A methionine juts from a helix of this target, the tRNA adenosine deaminase of Actinomycetes, beside a long loop that mixes hydrophobic and acidic residues.

The target sequence is: MVSDGEGVVDFVVVAYREEGRWLVETVPRQLGHDLGKLVDLLRQRPGESGSLAFVSVDEDFFYAVRLIGGELRLLLSDVTAATDWPMARDVVKRLELPLPDDDDPVQPAGDLTIFADLGVDPMALAAICDDLDSYPDEMLMQIAARAGFGPQLDDVLP

The starting minibinder, 69 residues long, is: PFSQSREELLAAFARSPEARRLVEERYGGRDADEVFLELAERLAERYPLAVAFRSPEDAVEFVESYLRQ

Backbone model:
Amino acid sequence: MVSDGEGVVDFVVVAYREEGRWLVETVPRQLGHDLGKLVDLLRQRPGESGSLAFVSVDEDFFYAVRLIGGELRLLLSDVTAATDWPMARDVVKRLELPLPDDDDPVQPAGDLTIFADLGVDPMALAAICDDLDSYPDEMLMQIAARAGFGPQLDDVLP
Amino acid sequence: PFSQSREELLAAFARSPEARRLVEERYGGRDADEVFLELAERLAERYPLAVAFRSPEDAVEFVESYLRQ
């Protein structure tokens, strides 16, 4: 049986770099509902620049998780998702931010420097998240392209 | 918006020669410390949920990113 939450995660992908080469793989969508298990999975893939995950939900928002040097970095593309989505609430709580009010605008929450060392400039990432006409998979593809694993991501996404 | 003091922000700015160079290149007729603080405040107002503004070093990095555009 698929719960409303499970059936709405579009995909979960994990990426990490070894010997100058990006490895990107899909993982079970159920992990999109469990930030703790997703972090545990990232610990098992300690690449040269750490490991990261992209989670796309209901063609509406994404969140990104990065583990590097034992440090957890998180980004939620749309904080208002925490109004309706338990996984988005978990991200907001882990960021130690207040949950959104009804009047809060759509805006990113979290670490806009999450991938700065990979070449994803923080202001460029902010601009990607600000484009409300883009779907989450399009936003994530732009991030991957700037980070250098765009082709690998494209190969695993439908 | 900021959890750290103006003094902490300025100390981190002083430790970043790149941030200072970018400020002086773009705003050379003004006090670099004042410009940095003004930019950090404007960016924190623009992106109030960006957790980078909870660390003075990360705030400097975000201002650098803004200046490189």
């Amino acid at each position: 049986m698929v719960s409303d939450g499970e059936g709405v995660v579009d995909f979960v992908v994990v990426a990490y770099r070894e010997e100058g080469r990006w490895l990107v793989e899909t993982v079970p969508r159920q992990l999109g509902h469990d930030l703790g298990k997703l972090v545990d999975l990232l610990r098992q893939r300690p690449g040269e620049s750490g490991s990261l995950a992209f989670v796309s939900v209901d063609e509406d928002f994404f969140y990104a998780v990065r583990l590097i040097g034992g440090e957890l970095r998180l980004l939620l593309s749309d904080v208002t998702a925490a109004t309706d989505w338990p996984m988005a609430r978990d991200v907001v709580k882990r960021l130690e931010l207040p949950l959104p009010d009804d009047d809060d605008p759509v805006q990113p929450a979290g670490d806009l420097t999450i991938f700065a060392d990979l070449g994803v400039d923080p202001m460029a990432l902010a601009a990607i998240c600000d484009d409300l006409d883009s779907y989450p998979d399009e936003m994530l593809m732009q991030i991957a392209a700037r980070a250098g694993f765009g082709p690998q991501l494209d190969d695993v996404l439908p | 918006p900021f959890s750290q003091s103006r003094e902490e922000l300025l100390a981190a700015f002083a430790r970043s020669p790149e941030a200072r160079r970018l400020v002086e290149e773009r705003y050379g007729g003004r006090d670099a410390d004042e410009v940095f603080l003004e930019l950090a405040e404007r960016l924190a107002e623009r992106y109030p949920l960006a957790v980078a503004f909870r660390s003075p070093e990360d705030a400097v990095e975000f201002v650098e990113s803004y200046l490189r555009q």

That methionine is the target's Met123, and the binder surrounds it with Tyr47, Phe62, Tyr66 and Gln69. A binder loop also lies along the target's loop, where Leu49 and Val51 make backbone hydrogen bonds with target Gly110. All edits are in the binder, and every residue numbered above 69 is the target's. Each mutant is built on the running best, initially the starting design, and compared with it. All structures and outcomes here are computed predictions, untested by experiment.

What does Leu49→Val do in the binder's loop?

Result: The mutant ranks far lower. Valine still touches target Val79, Gln107 and Ala109, but loses Leu97 and the backbone hydrogen bond to Gly110. A short, β-branched side chain probably cannot span this patch while keeping the backbone in place.

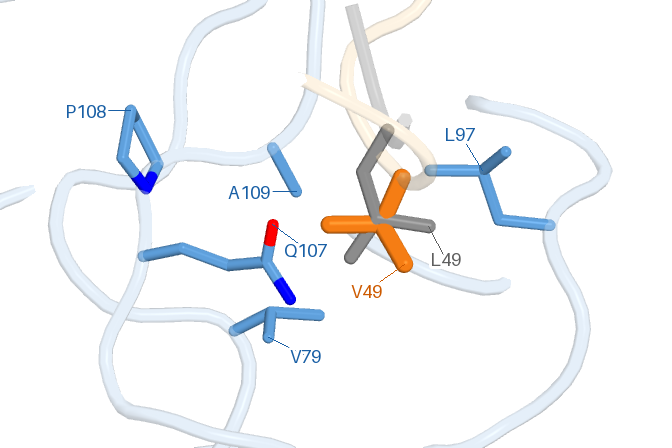
Leu49→Val is shown with the old side chain gray, the new one orange, and target residues, including Val79, Leu97 and Gln107, blue. These views use one predicted model apiece and draw its polar contacts as dashes; some don't hold up in repeat predictions, and the text doesn't count them.

How about Pro48→Leu in the loop, with Glu61→Leu in helix 4?

Result: The pair is predicted to bind worse. Leu48 gains packing against target Val79 and Gln107, while position 61 stays at the fringe. Losing proline's rigidity may outweigh the gain, though the edits cannot be separated.

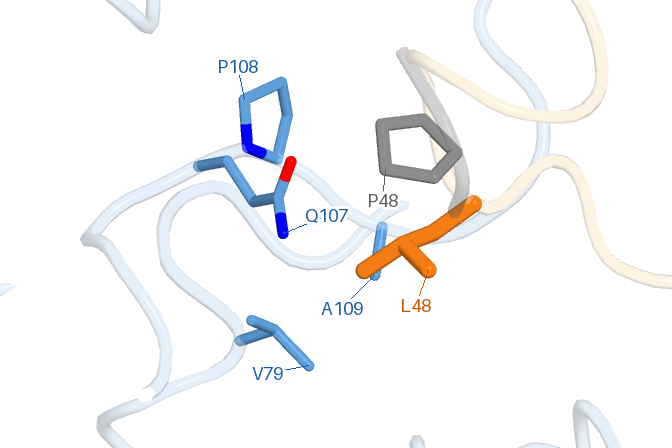
Pro48→Leu appears beside target Val79 and Gln107.

What follows from Leu49→Gly together with Arg68→Ala in helix 4?

Result: Predicted binding is much worse. Glycine gives up leucine's packing, alanine gives up a salt bridge to target Asp121, and the binder shifts. New contacts with target Gln107, Pro108 and Gly110 apparently fail to compensate.

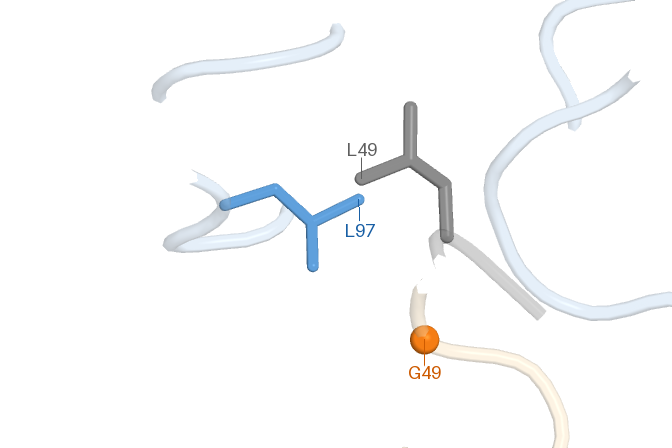
Leu49→Gly is drawn near target Leu97, with the old binder laid onto the new pose.

And if Leu49→Gln comes with Arg46→Asn in helix 3?

Result: This ranks far below the running best. Gln49 keeps the backbone bond but leaves target Val79 and Leu97, and Asn46 loses the salt bridge to Asp130. A polar amide may suit that hydrophobic patch poorly, but either loss could matter.

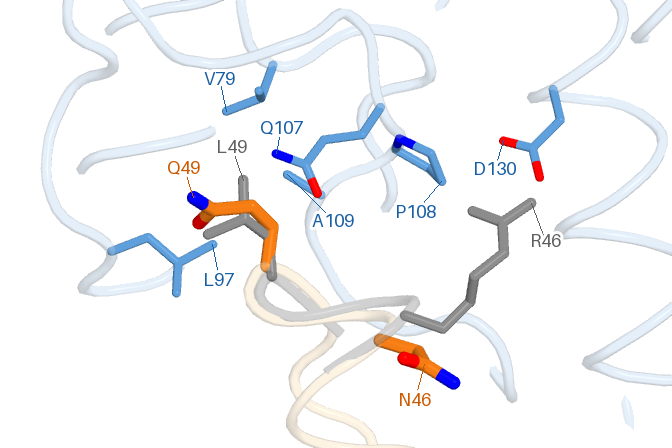
Leu49→Gln and Arg46→Asn are shown with target Val79, Leu97 and Asp130.

How does the loop respond to two aromatics, Ala50→Tyr and Val51→Phe?

Result: They are predicted to be strongly deleterious. Tyr50 reaches target Thr113, but Phe51 loses the backbone bond to Gly110, and binder Tyr47 and Tyr66 come off Met123. The added bulk seems to unsettle both halves of the interface.

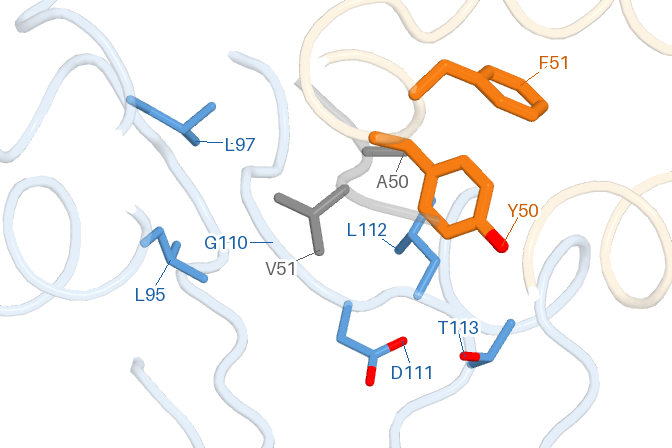
Ala50→Tyr and Val51→Phe appear with target Gly110, Leu112 and Thr113.

What about Ala50→Ile and Val51→Tyr at the same positions?

Result: The mutant ranks lower. Ile50 adds contact with target Pro108, and Tyr51 keeps the backbone bond while resting against Gly110 and Asp111. These added contacts do not explain the drop.

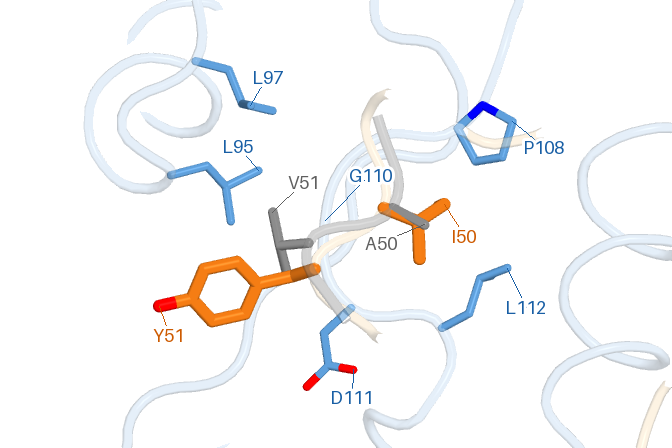
Ala50→Ile and Val51→Tyr are drawn with target Pro108, Gly110 and Asp111.

Where does Leu49→Tyr lead when paired with Ser65→Arg in helix 4?

Result: The design is predicted to bind far worse. Tyr49 trades target Leu97 for Pro98, Pro100 and a hydrogen bond to Asp104. Arg65 loses serine's hydrogen bonds to Asp121 and the Met123 backbone. That loss is a plausible cause, though this pair alone cannot establish it.

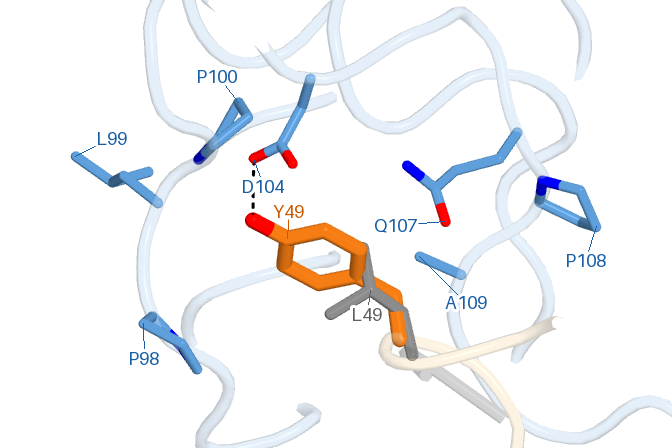
Leu49→Tyr is shown among target Pro98, Pro100 and Asp104.

What happens with Ala50→Asp and Val51→Phe in the loop?

Result: The ranking falls steeply. Asp50 hydrogen bonds to the backbone of target Leu112, but sits near Asp111, where the like charges probably repel. Phe51 again lacks the bond to Gly110.

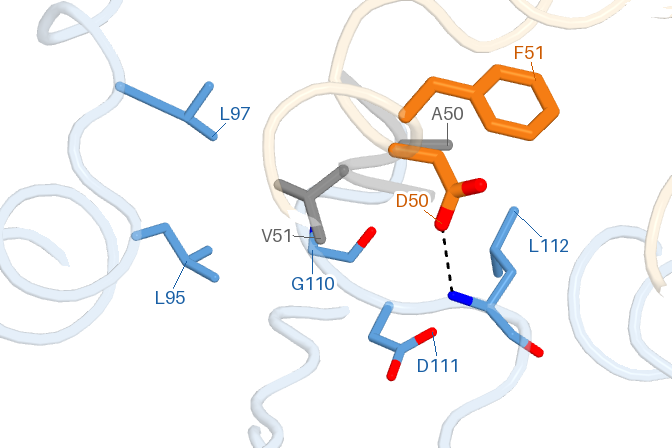
Ala50→Asp and Val51→Phe appear near target Gly110, Asp111 and Leu112.

How do Tyr66→Met and Arg68→Asn fare in helix 4?

Result: Together they are predicted to be very deleterious. Met66 still meets target Met123, but binder Tyr47 no longer does, and Asn68 cannot keep the salt bridge to Asp121. Both losses may contribute.

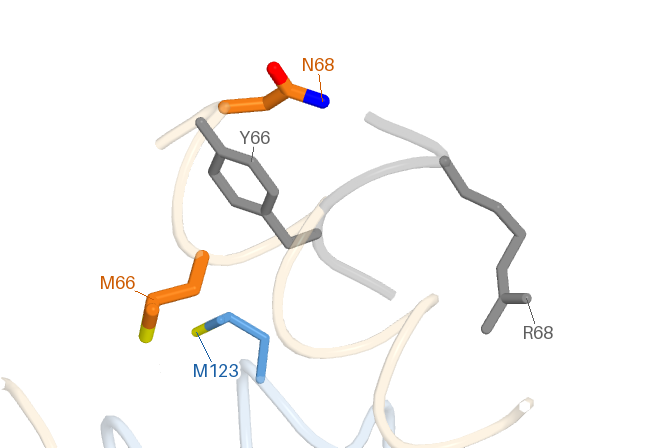
Tyr66→Met and Arg68→Asn are shown with target Met123, the old binder laid onto the new pose.

What does a hydroxyl do in the loop, through Val51→Thr?

Result: The mutant ranks higher and becomes the running best. Threonine has valine's shape and may suit the polar backbone nearby. Yet it only grazes target Gly110 here, without the earlier backbone bond, so the contacts leave the gain unexplained.

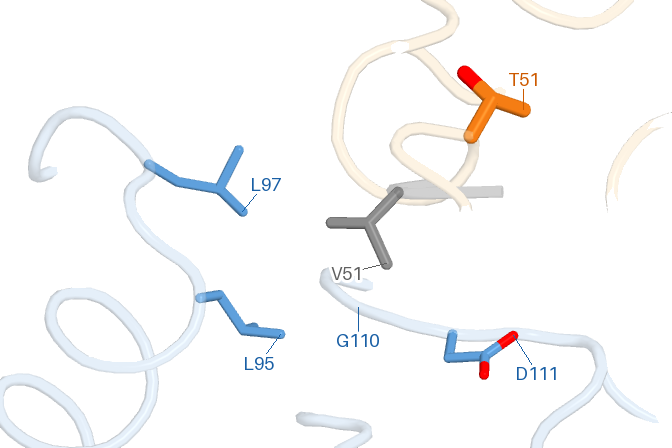
Val51→Thr is drawn beside target Leu97, Gly110 and Asp111.

Further along the loop, what comes of Arg54→Ile?

Result: It is predicted to bind worse. Arginine's salt bridge with target Glu71 disappears, isoleucine merely brushes Asp111, and binder Phe53 leaves Thr113. This acidic neighbourhood probably prefers a long, positive side chain.

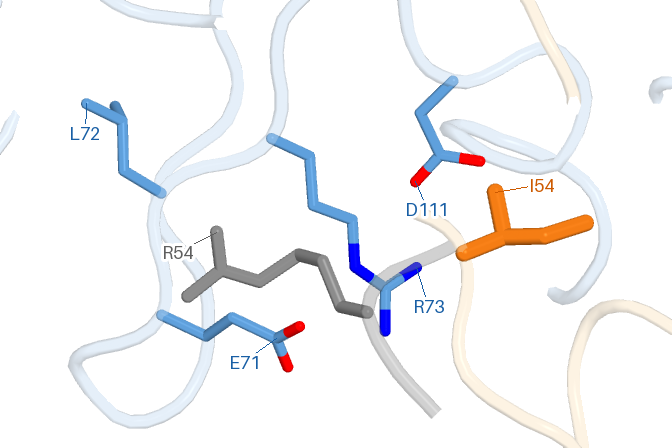
Arg54→Ile appears with target Glu71 and Asp111.

What if Leu49→Tyr is paired with Asp58→Asn in helix 4?

Result: This pair is predicted to be beneficial, and both edits join the running best. Tyr49 exchanges target Leu97 for Pro98 and hydrogen bonds to Asp104, keeping its bond to Gly110. Asn58 removes a negative charge near Asp111 and hydrogen bonds to Thr113. Binder Thr51 now bonds to Gly110, although some packing on Leu112 and Thr113 is lost elsewhere. Neither edit earns sole credit, but Arg65 now looks the likelier problem in the earlier tyrosine mutant.

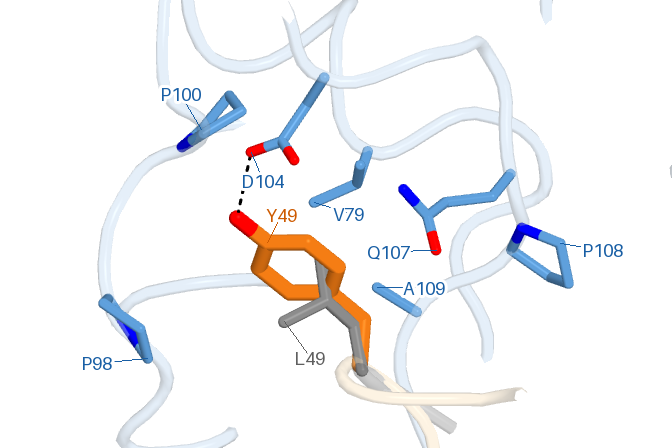
Leu49→Tyr is shown with target Val79, Pro98 and Asp104.

Does Ala50→Ser in the loop change anything?

Result: The edit is predicted to be neutral and is not kept. Both small side chains only skim target Gly110 and Leu112, and the hydroxyl finds no steady partner there.

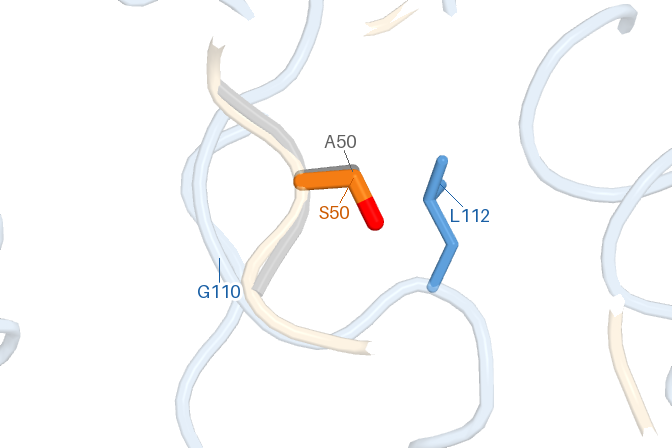
Ala50→Ser is drawn near target Gly110 and Leu112.

How do the loop edits Tyr49→Lys and Arg54→His compare?

Result: They rank lower. Lys49 forms a salt bridge with target Asp104 but loses Pro98. His54 lacks the hydrogen bonds that arginine now makes to the backbone of Leu95 and Glu96, and binder Asn58 leaves Thr113. One new charge pair seems too little to repay these losses.

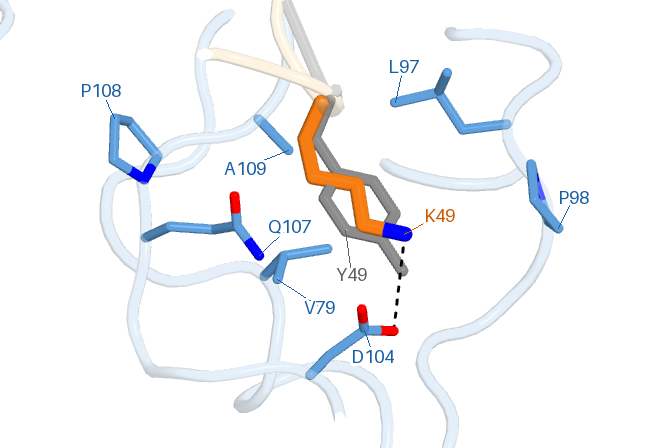
Tyr49→Lys appears among target Val79, Pro98 and Asp104.

What about Ala52→Val in the loop, with Glu61→Leu in helix 4?

Result: The mutant is predicted to bind better, and both edits are carried forward. Where alanine hardly reaches the target, valine rests against Asp111, Leu112 and Thr113. Leu61 gives up contact with Ala116. The new packing is a plausible source of the gain, but neither edit is tested alone.

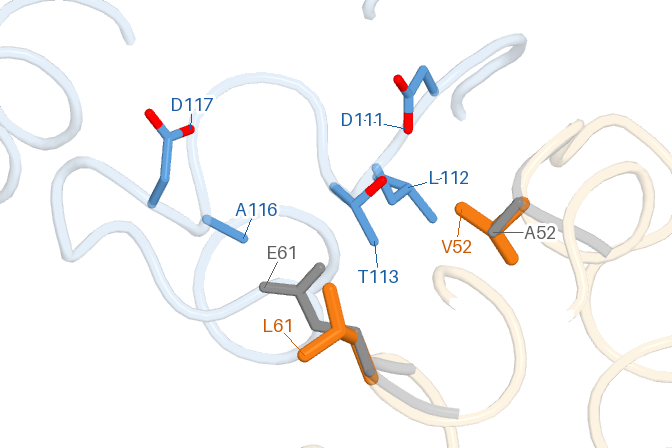
Ala52→Val and Glu61→Leu are shown with target Asp111, Leu112, Thr113 and Ala116.

What is the effect of Pro48→Tyr in the loop and Tyr66→Leu in helix 4?

Result: Predicted binding worsens. Tyr48, like proline, scarcely meets target Gln107. Leu66 keeps contact with Met123, but binder Tyr47 moves from Met123 to Leu112. Tyr47 also leaves Met123 in the Met66 mutant, suggesting that the Tyr66 ring helps organize this cluster.

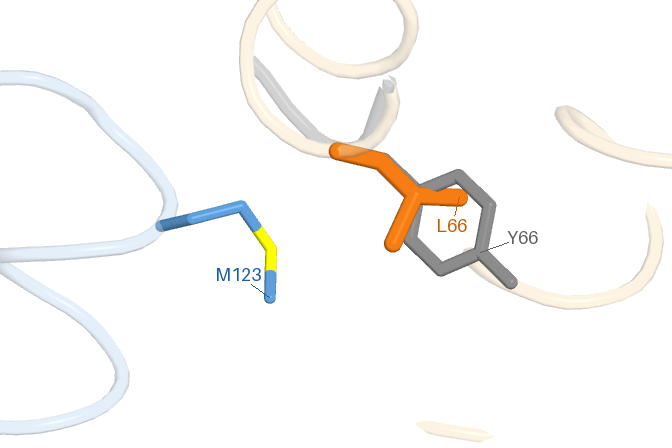
Tyr66→Leu is drawn beside target Met123.

How does helix 4 take Ser65→Trp?

Result: It ranks far lower. Tryptophan touches target Thr113, Ala116 and Pro122 but forfeits the hydrogen bonds to Asp121 and the Met123 backbone, while binder Val52, Asn58 and Tyr66 also lose contacts. As with arginine, a large side chain seems unable to replace a small hydroxyl tucked against the target helix.

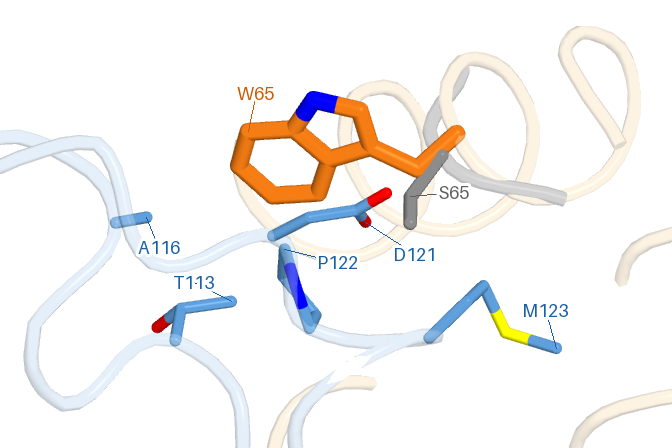
Ser65→Trp appears with target Asp121, Pro122 and Met123.

And Phe62→Glu, one turn away in that helix?

Result: The edit is predicted to be strongly deleterious. Phenylalanine's packing against target Leu112, Pro122 and Met123 dwindles, and binder Thr51 loses its bonds to Gly110. A carboxylate is probably costly to place on so hydrophobic a surface.

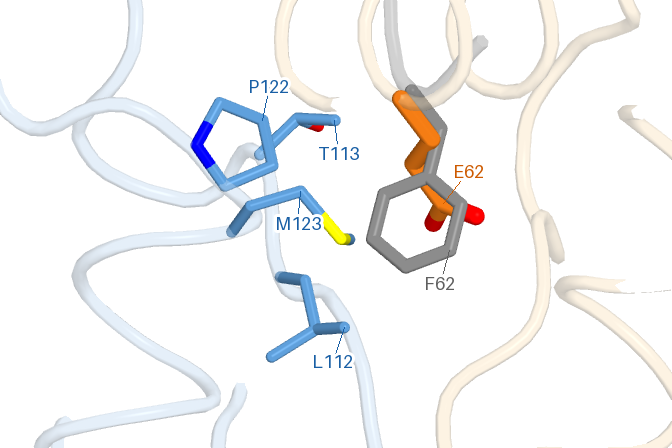
Phe62→Glu is shown with target Leu112, Pro122 and Met123.

What does one extra carbon do in the loop, with Val52→Ile?

Result: The mutant ranks lower. Isoleucine touches the same target residues, Asp111, Leu112 and Thr113, so the contacts offer no explanation. Space may simply be tight.

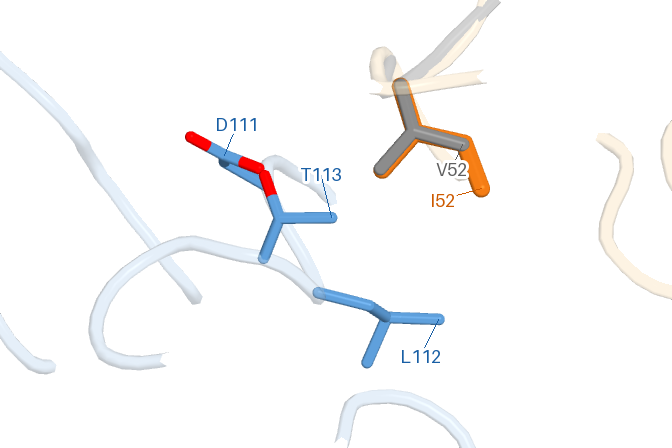
Val52→Ile is drawn against target Asp111, Leu112 and Thr113.

The best design overall carries Leu49→Tyr, Val51→Thr, Ala52→Val, Asp58→Asn and Glu61→Leu. It ranks far higher than the start, and its interface is predicted with confidence.

Its sequence is: PFSQSREELLAAFARSPEARRLVEERYGGRDADEVFLELAERLAERYPYATVFRSPENAVLFVESYLRQ

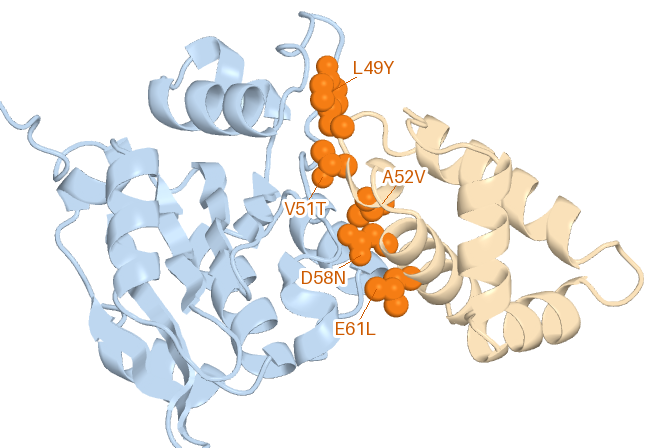
The whole final complex shows the target in pale blue and the binder in pale orange, with side chains that differ from the start as orange spheres.

What, then, does this target want from a binder? Along its loop, the predictions favor backbone hydrogen bonds to Gly110 from binder positions 49 and 51. Position 49 suits a large side chain that covers target Val79 and its neighbours, with tyrosine also reaching Asp104. Threonine is favored at 51, a small residue at 50, valine at 52 and arginine at 54. The best design also has a neutral asparagine at 58, bonded to target Thr113.

Around target Met123, the predictions favor a hydrophobic ring at binder position 62, supported by Tyr47 and Tyr66, and a small hydrogen-bonding serine at 65. They argue against shortening 49, enlarging 52 beyond valine, putting an acid at 62 or adding bulk at 65. Less certainly, because the evidence comes from paired edits, they also disfavor bulk at 50 and 51, negative charge near target Asp111, and giving up the binder's Pro48, Tyr66 or Arg68.